The target is a ClpX-type ZB domain-containing protein from Phycisphaerae.

Target sequence: MFKPGTDENNVQMSDVLCDFCHREWTDELPLLEGHRGRMICGNCLSIAYQLLANERSSNAEAGYTCTLCREGPEDRAALDRTEERGWASPATGAAVCARCVRQAAGALHKDPDFPWSKPPRVAPS

Starting binder: SARDIMMELLMKLFTLNKIALRAARLAKAGGAAYEAALKEFSDTVNEILDFIKENYGATEKDLEEVREESAKQPLMAPQIMLKLVNKKVKEMNQ

The predicted pose of the binder on its target:
Amino acid sequence: MFKPGTDENNVQMSDVLCDFCHREWTDELPLLEGHRGRMICGNCLSIAYQLLANERSSNAEAGYTCTLCREGPEDRAALDRTEERGWASPATGAAVCARCVRQAAGALHKDPDFPWSKPPRVAPS
Amino acid sequence: SARDIMMELLMKLFTLNKIALRAARLAKAGGAAYEAALKEFSDTVNEILDFIKENYGATEKDLEEVREESAKQPLMAPQIMLKLVNKKVKEMNQ
């Protein structure tokens, strides 16, 4: 997302925010573009991946709309995916589905320029 | 929309920055990995300049000046390109 108050005549790279934590892009905080300029950073992706993939849990409301793919509950039902887990950011309330998290994780994991890896599947300490 | 096009540009500029940083890391050792990074940088610069020409009405003179400056200062290339785009957007919104 664009930072609120962005000057349309003088856009900066720092005007791009993660939709889930509202932190600015940095060389160490990769952003992945979803649908229509929606963004998830590597930190939020790690948190979402841990809940959705490793713990196989969900904290999003049943009626959530995925920020990255824009699918709501009706869209998922039409695609026979009514049981899709979702992570909702405690910082912003923005939600993302497990399908988008797996796709984004696969893309970042293969990126030679980002120091991002899938969170390990470990027992809670 | 103009917002969507600008976001697409910014994502390309982030990619260019990553490639420039990789080339800088590889410059000491040189070799095939360094030359591959330089080729990827040059290809990405040309892709972005085509995007700027198509979407922001930059002239061939503007693009050639930016291409030359980007080659001299690869780590500054995203900022050089964004400065050109902001200038064109300001002119279109006058």
């Amino acid at each position: 997302m664009f930072k609120p108050g962005t000057d349309e005549n003088n856009v900066q790279m720092s005007d791009v925010l993660c939709d889930f934590c509202h932190r600015e892009w940095t060389d160490e905080l990769p952003l992945l573009e979803g649908h229509r300029g929606r963004m998830i950073c590597g930190n939020c992706l790690s948190i979402a991946y841990q809940l959705l993939a490793n713990e196989r849990s969900s904290n999003a409301e049943a009626g959530y709309t995925c920020t990255l793919c824009r699918e709501g509950p009706e869209d998922r039902a039409a695609l026979d995916r009514t049981e899709e887990r979702g992570w909702a950011s405690p910082a912003t309330g923005a939600a993302v589905c497990a399908r988008c998290v797996r796709q984004a994780a696969g893309a970042l994991h293969k990126d030679p320029d980002f120091p991002w890896s899938k969170p390990p599947r470990v027992a809670p300490s | 929309s103009a917002r969507d096009i600008m976001m697409e540009l910014l994502m390309k500029l982030f990619t260019l920055n990553k490639i420039a940083l990789r080339a800088a890391r590889l410059a000491k050792a040189g070799g095939a990995a360094y030359e591959a990074a330089l080729k990827e940088f040059s290809d990405t610069v040309n892709e972005i300049l085509d995007f700027i020409k198509e979407n922001y009405g930059a002239t061939e003179k503007d693009l050639e000046e930016v291409r030359e400056e980007s080659a001299k200062q690869p780590l500054m290339a995203p900022q050089i390109m964004l400065k050109l785009v902001n200038k064109k957007v300001k002119e279109m919104n006058q």

Every structure and outcome here is computed, and none rests on a binding measurement.

## Candidate 1

With L10Q+N93Y, predicted binding is far weaker than for the starting design, the initial reference. Binder Leu10 sits in helix 1 among the target's Phe2, Val11, Met13 and Val16, while Asn93 in helix 4 hydrogen-bonds to target Asn9. The variant cannot be placed reliably. Burying a polar glutamine is a plausible cause, though tyrosine may also disrupt the hydrogen bond.

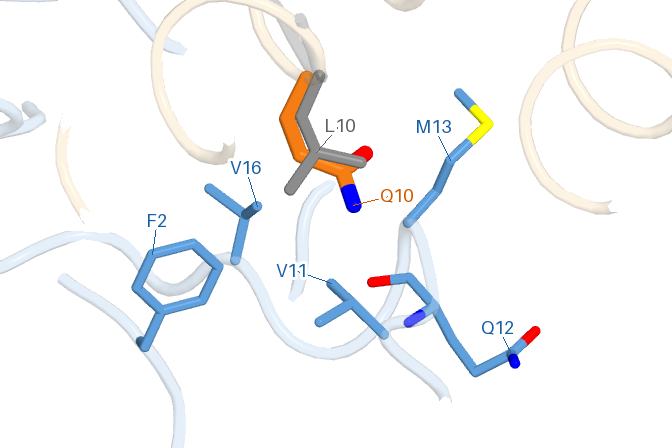
L10Q on the reference pose near target Phe2, Val11, Met13 and Val16, with the old side chain gray, the new one orange and target residues blue. In every panel, a dashed line is a polar contact in that particular model; some don't hold up in repeat predictions, and the text doesn't count them.

## Candidate 2

L10M+F14Y+R22H+P78D is predicted to bind much worse, and its position is uncertain. In the reference, binder Phe14 touches target Met13, Val16 and Trp25, Pro78 rests against Met13, and Arg22 forms a salt bridge with Asp113. The substitutions add polarity at hydrophobic contacts, probably lose the charge pair and replace Leu10 with a more flexible residue. Any could contribute.

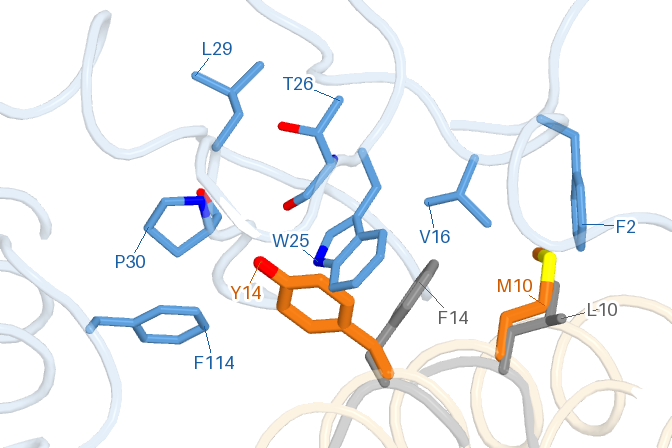
L10M and F14Y on the reference pose, near target Phe2, Val16, Trp25 and Phe114.

## Candidate 3

The modelled interface deteriorates sharply with M7H+L13I+P78Y+L82M, leaving no dependable arrangement. Binder Met7 normally lies against target Met1, Phe2, Val16 and Met39, a surface that may suit polar histidine poorly. Binder Leu13 only grazes target Met13, but tyrosine could crowd that residue from position 78, and Leu82's fit against target Gln12 may change too.

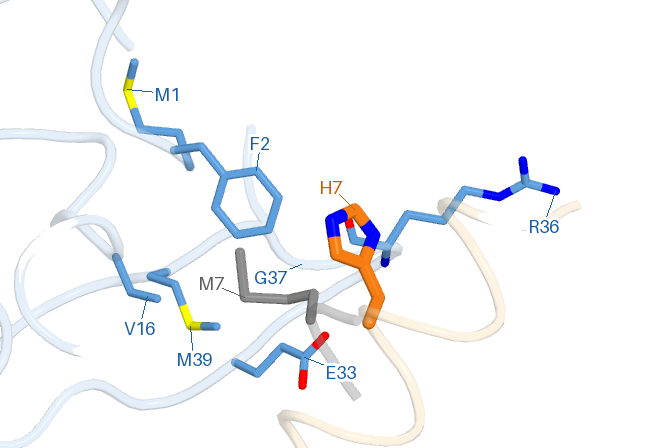
M7H beside target Met1, Phe2, Val16 and Met39.

## Candidate 4

L10I+N17F+R22N+N86Y makes binding far less likely, by the model, which finds no clear placement. The substitutions remove binder side chains that make polar links: Asn17 to target Asp27, Arg22 to Asp113, and Asn86 to the Val11 backbone. Isoleucine also branches closer to the helix than Leu10 does, so both shape and polarity may be involved.

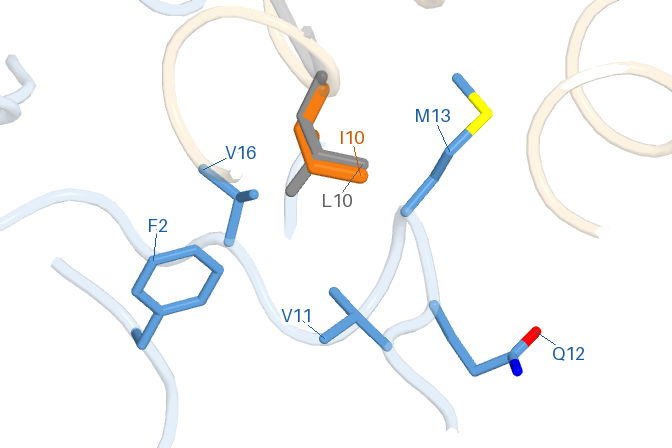
L10I on the reference pose, near target Phe2, Val11, Met13 and Val16.

## Candidate 5

For R3K+M7D+L10G+F14W, predicted binding is much weaker and the geometry unresolved. Binder Arg3, Met7 and Leu10 all touch target Phe2 in the reference. Aspartate brings charge to this oily patch, glycine removes a side chain and can loosen the helix, and tryptophan may overfill Phe14's site. Their effects cannot be separated.

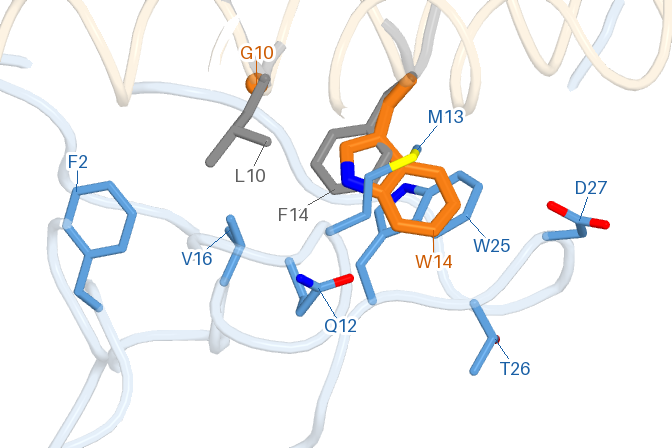
F14W and L10G on the reference pose, near target Phe2, Met13, Val16 and Trp25.

## Candidate 6

M81Q alone is predicted to bind far worse, with no reliable complex. Binder Met81, in helix 4, has no persistent contact with the target, so contacts do not explain the result. It may support the binder's own fold in a way that polar glutamine cannot.

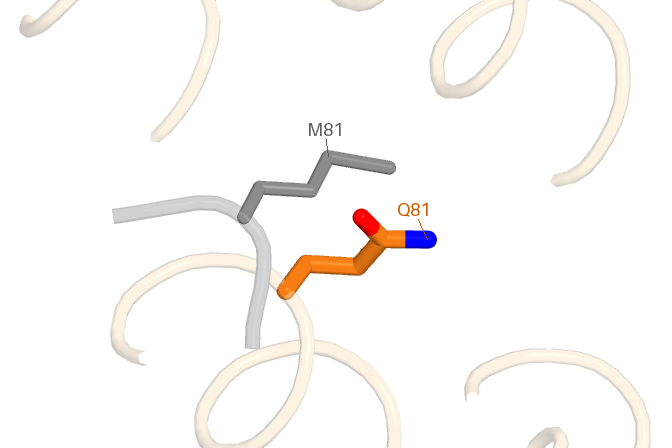
M81Q on the reference pose, with no target residue close enough to draw.

## Candidate 7

Under F14Y+P78E, the modelled interface deteriorates severely and the binder has no settled position. Binder Phe14 and Pro78 both touch target Met13 in the reference. Adding a hydroxyl and a carboxylate around this nonpolar side chain could carry a cost in displaced water, although either substitution might dominate.

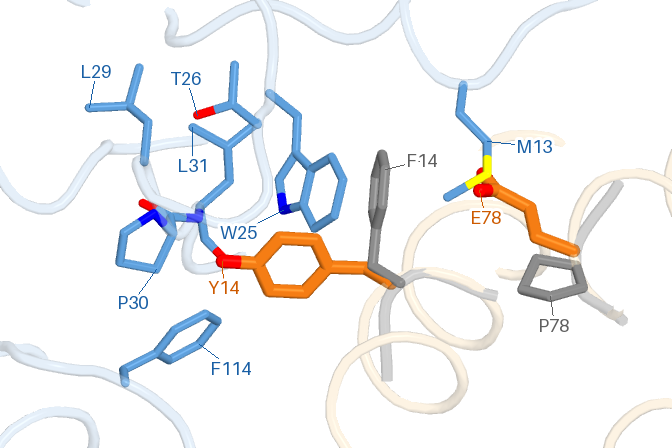
F14Y and P78E on the reference pose, near target Met13, Trp25 and Leu31.

## Candidate 8

R3K+R25Y is much less likely to bind, by the model. The binder adopts a different pose: Lys3 hydrogen-bonds to target Ser57, whereas Arg3 lay against Phe2. Binder Arg25's salt bridge to target Asp113 disappears, and Tyr25 finds no lasting partner. Losing either arginine contact may favor the shift.

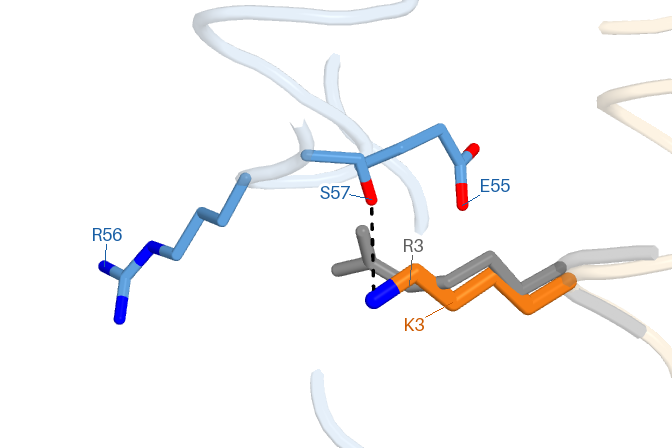
R3K with the old binder laid onto the new pose, near target Glu55, Arg56 and Ser57.

## Candidate 9

Predicted binding is far weaker with L21H+N86S, and no placement is trustworthy. Binder Leu21 originally touches target Asp27, while Asn86 lies against Asn10 and hydrogen-bonds to the Val11 backbone. Serine may be too short to keep that bond, but histidine's effect is not isolated.

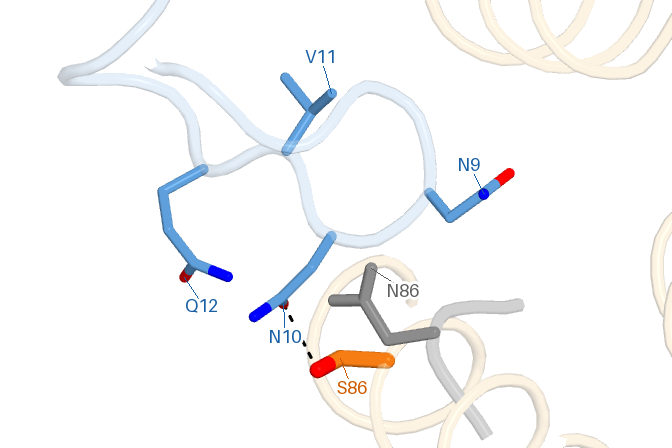
N86S beside target Asn9, Asn10, Val11 and Gln12.

## Candidate 10

With I5T+N17H, the modelled interface improves. Binder His17 keeps Asn17's hydrogen bond to target Asp27, consistent with both being donors, and position 5 has no regular target contact before or after. Elsewhere, binder Arg3 gains a salt bridge to target Glu8, while binder Lys18 loses touch with target Phe114. Neither substitution can be credited alone, and both enter the new reference.

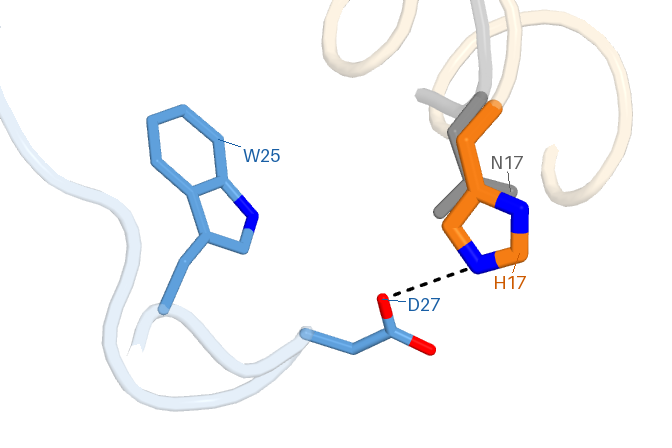
N17H beside target Trp25 and Asp27.

## Candidate 11

L82F+N86V is predicted to bind much worse than the updated reference, and its orientation is uncertain. Valine lacks the amide that binder Asn86 offers to the target's Val11 backbone. One helical turn away, phenylalanine may be too bulky for Leu82's place against target Gln12.

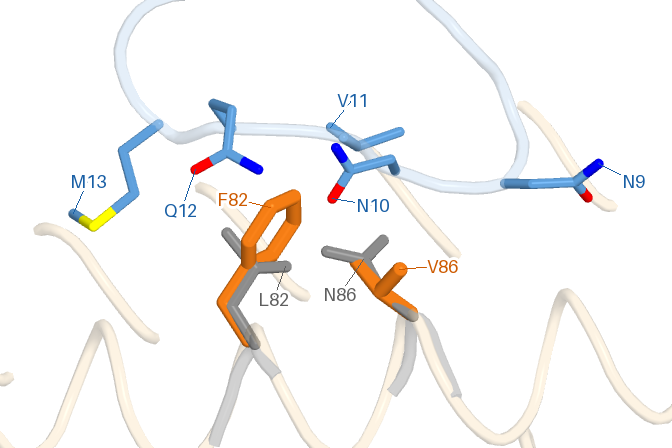
N86V and L82F on the reference pose, along target Asn9 to Met13.

## Candidate 12

By the model, binding becomes far less likely with F14Q+H17K+K18N+L82S, and no clear complex emerges. The binder gives up Phe14's ring against target Met13, Val16 and Trp25, Lys18's charge opposite Asp111, and Leu82's bulk against Gln12. Lysine at position 17 could in principle pair with target Asp27, but any benefit is hidden.

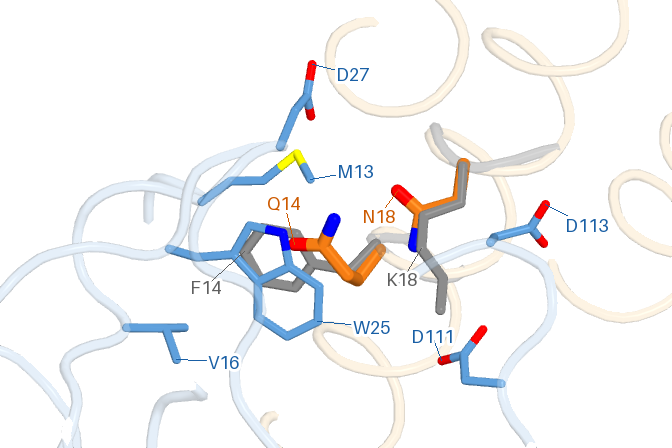
F14Q and K18N on the reference pose, near target Met13, Trp25, Asp111 and Asp113.

## Candidate 13

The single substitution N86D leaves predicted binding far weaker, without a dependable pose. Aspartate is about the size of binder Asn86, but is negative and cannot normally donate a hydrogen bond. This suggests that the target's Asn10 and Val11 backbone favor a neutral amide, in keeping with the poor outcomes of candidates containing tyrosine, serine or valine here.

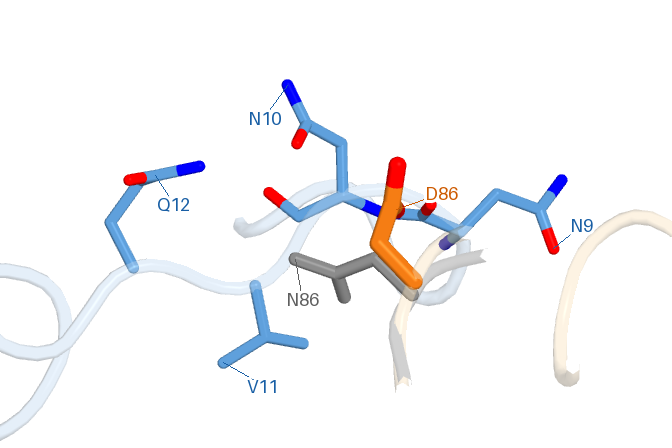
N86D on the reference pose, near target Asn10 and Val11.

## Candidate 14

M7F on its own is predicted to bind better. Binder Phe7 touches the same target residues as Met7: Met1, Phe2, Val16, Gly37 and Met39. A rigid aromatic ring probably fills this hydrophobic site more fully. Binder Asp4 gains a salt bridge to target Arg36, and binder Asn86 a hydrogen bond to target Asn10. Binder Met6 and Leu10 lose contact with target Phe2 and Val16, respectively. The reference now includes Phe7.

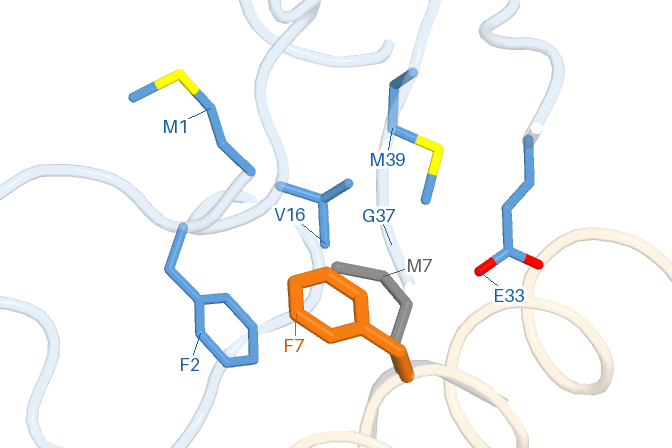
M7F among target Met1, Phe2, Val16, Gly37 and Met39.

## Candidate 15

The modelled interface deteriorates greatly with F14Y+K18A+R25A+K90N, and the binder's placement is unresolved. The alanines remove salt bridges from binder Lys18 and Arg25 to target Asp111 and Asp113, while asparagine shortens Lys90, which touches target Asn9 and Asn10. Tyrosine may also fit Phe14's hydrophobic site poorly, but it never appears alone.

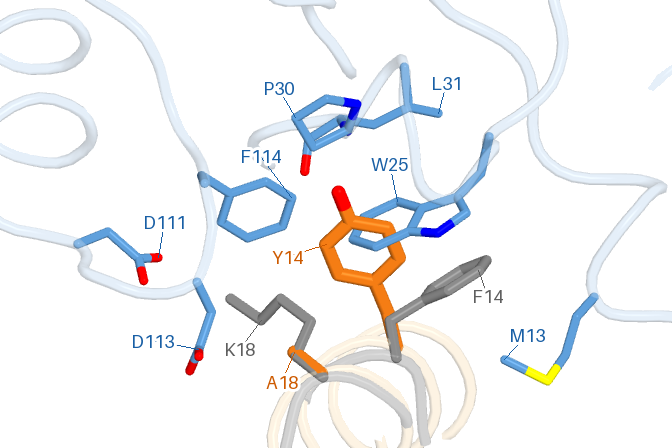
F14Y and K18A on the reference pose, near target Met13, Trp25, Asp111 and Asp113.

## Candidate 16

With L9V+L21K+K61E+P78G, predicted binding is stronger. Binder Lys21 keeps Leu21's contact with target Asp27, adding a hydrogen bond to its backbone and a salt bridge to Glu28. Binder His17 now rests against Asp27 without its hydrogen bond, Gly78 only brushes target Met13, and binder positions 9 and 61 still lack sustained target contact. Lysine's match to the acidic loop is the likeliest explanation, though it is not isolated. All four substitutions are kept.

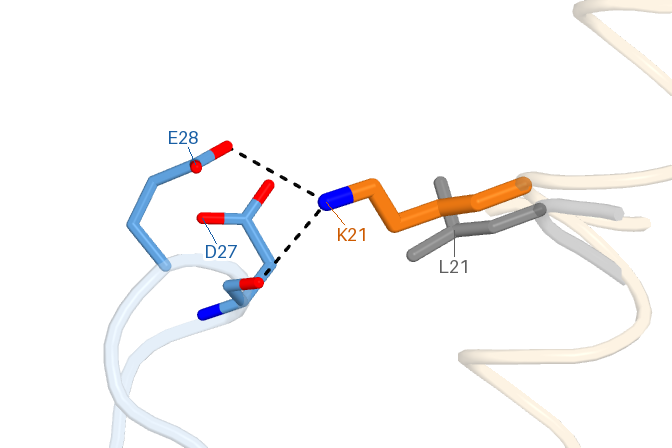
L21K beside target Asp27 and Glu28.

## The resulting design

The best design overall is candidate 16, carrying I5T+M7F+L9V+N17H+L21K+K61E+P78G. It is predicted to bind far better than the starting binder, and its interface is modelled with confidence.

Final binder: SARDTMFEVLMKLFTLHKIAKRAARLAKAGGAAYEAALKEFSDTVNEILDFIKENYGATEEDLEEVREESAKQPLMAGQIMLKLVNKKVKEMNQ

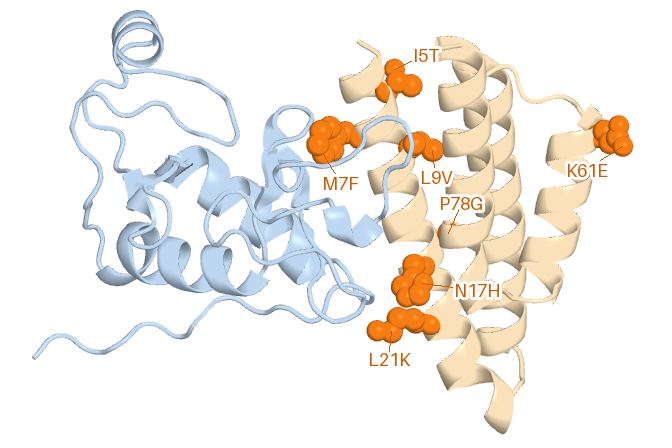
The whole final complex, with the target pale blue, the binder pale orange and side chains that differ from the start as orange spheres.

## What the predictions favor

The predictions favor a hydrophobic face on binder helix 1, with Phe7, Leu10, Met11 and Phe14 covering target Phe2, Val11, Met13, Val16, Trp25 and Met39. Phenylalanine at position 7 has the most direct support. Every candidate that alters Leu10 or Phe14 fares much worse, although always with other substitutions present.

Around that face, they favor complementary charge. Binder Lys18, Lys21 and Arg22 pair with target Asp111, Glu28 and Asp113, and binder Arg3 with target Glu8. Binder Glu8 pairs with target Arg36, while binder His17 fits beside target Trp25 and Asp27.

On helix 4, they favor a neutral amide at position 86 for the target's Asn10 and Val11 backbone, with binder Leu82, Val89, Lys90 and Asn93 lining the same loop. Binder position 78 tolerates glycine, whereas acidic or bulky replacements appear only in much poorer candidates. The predictions argue against polar groups on the hydrophobic face, stripping positive charge opposite the acidic loops, aspartate at position 86 and glutamine in place of Met81, even though Met81 lies outside the interface.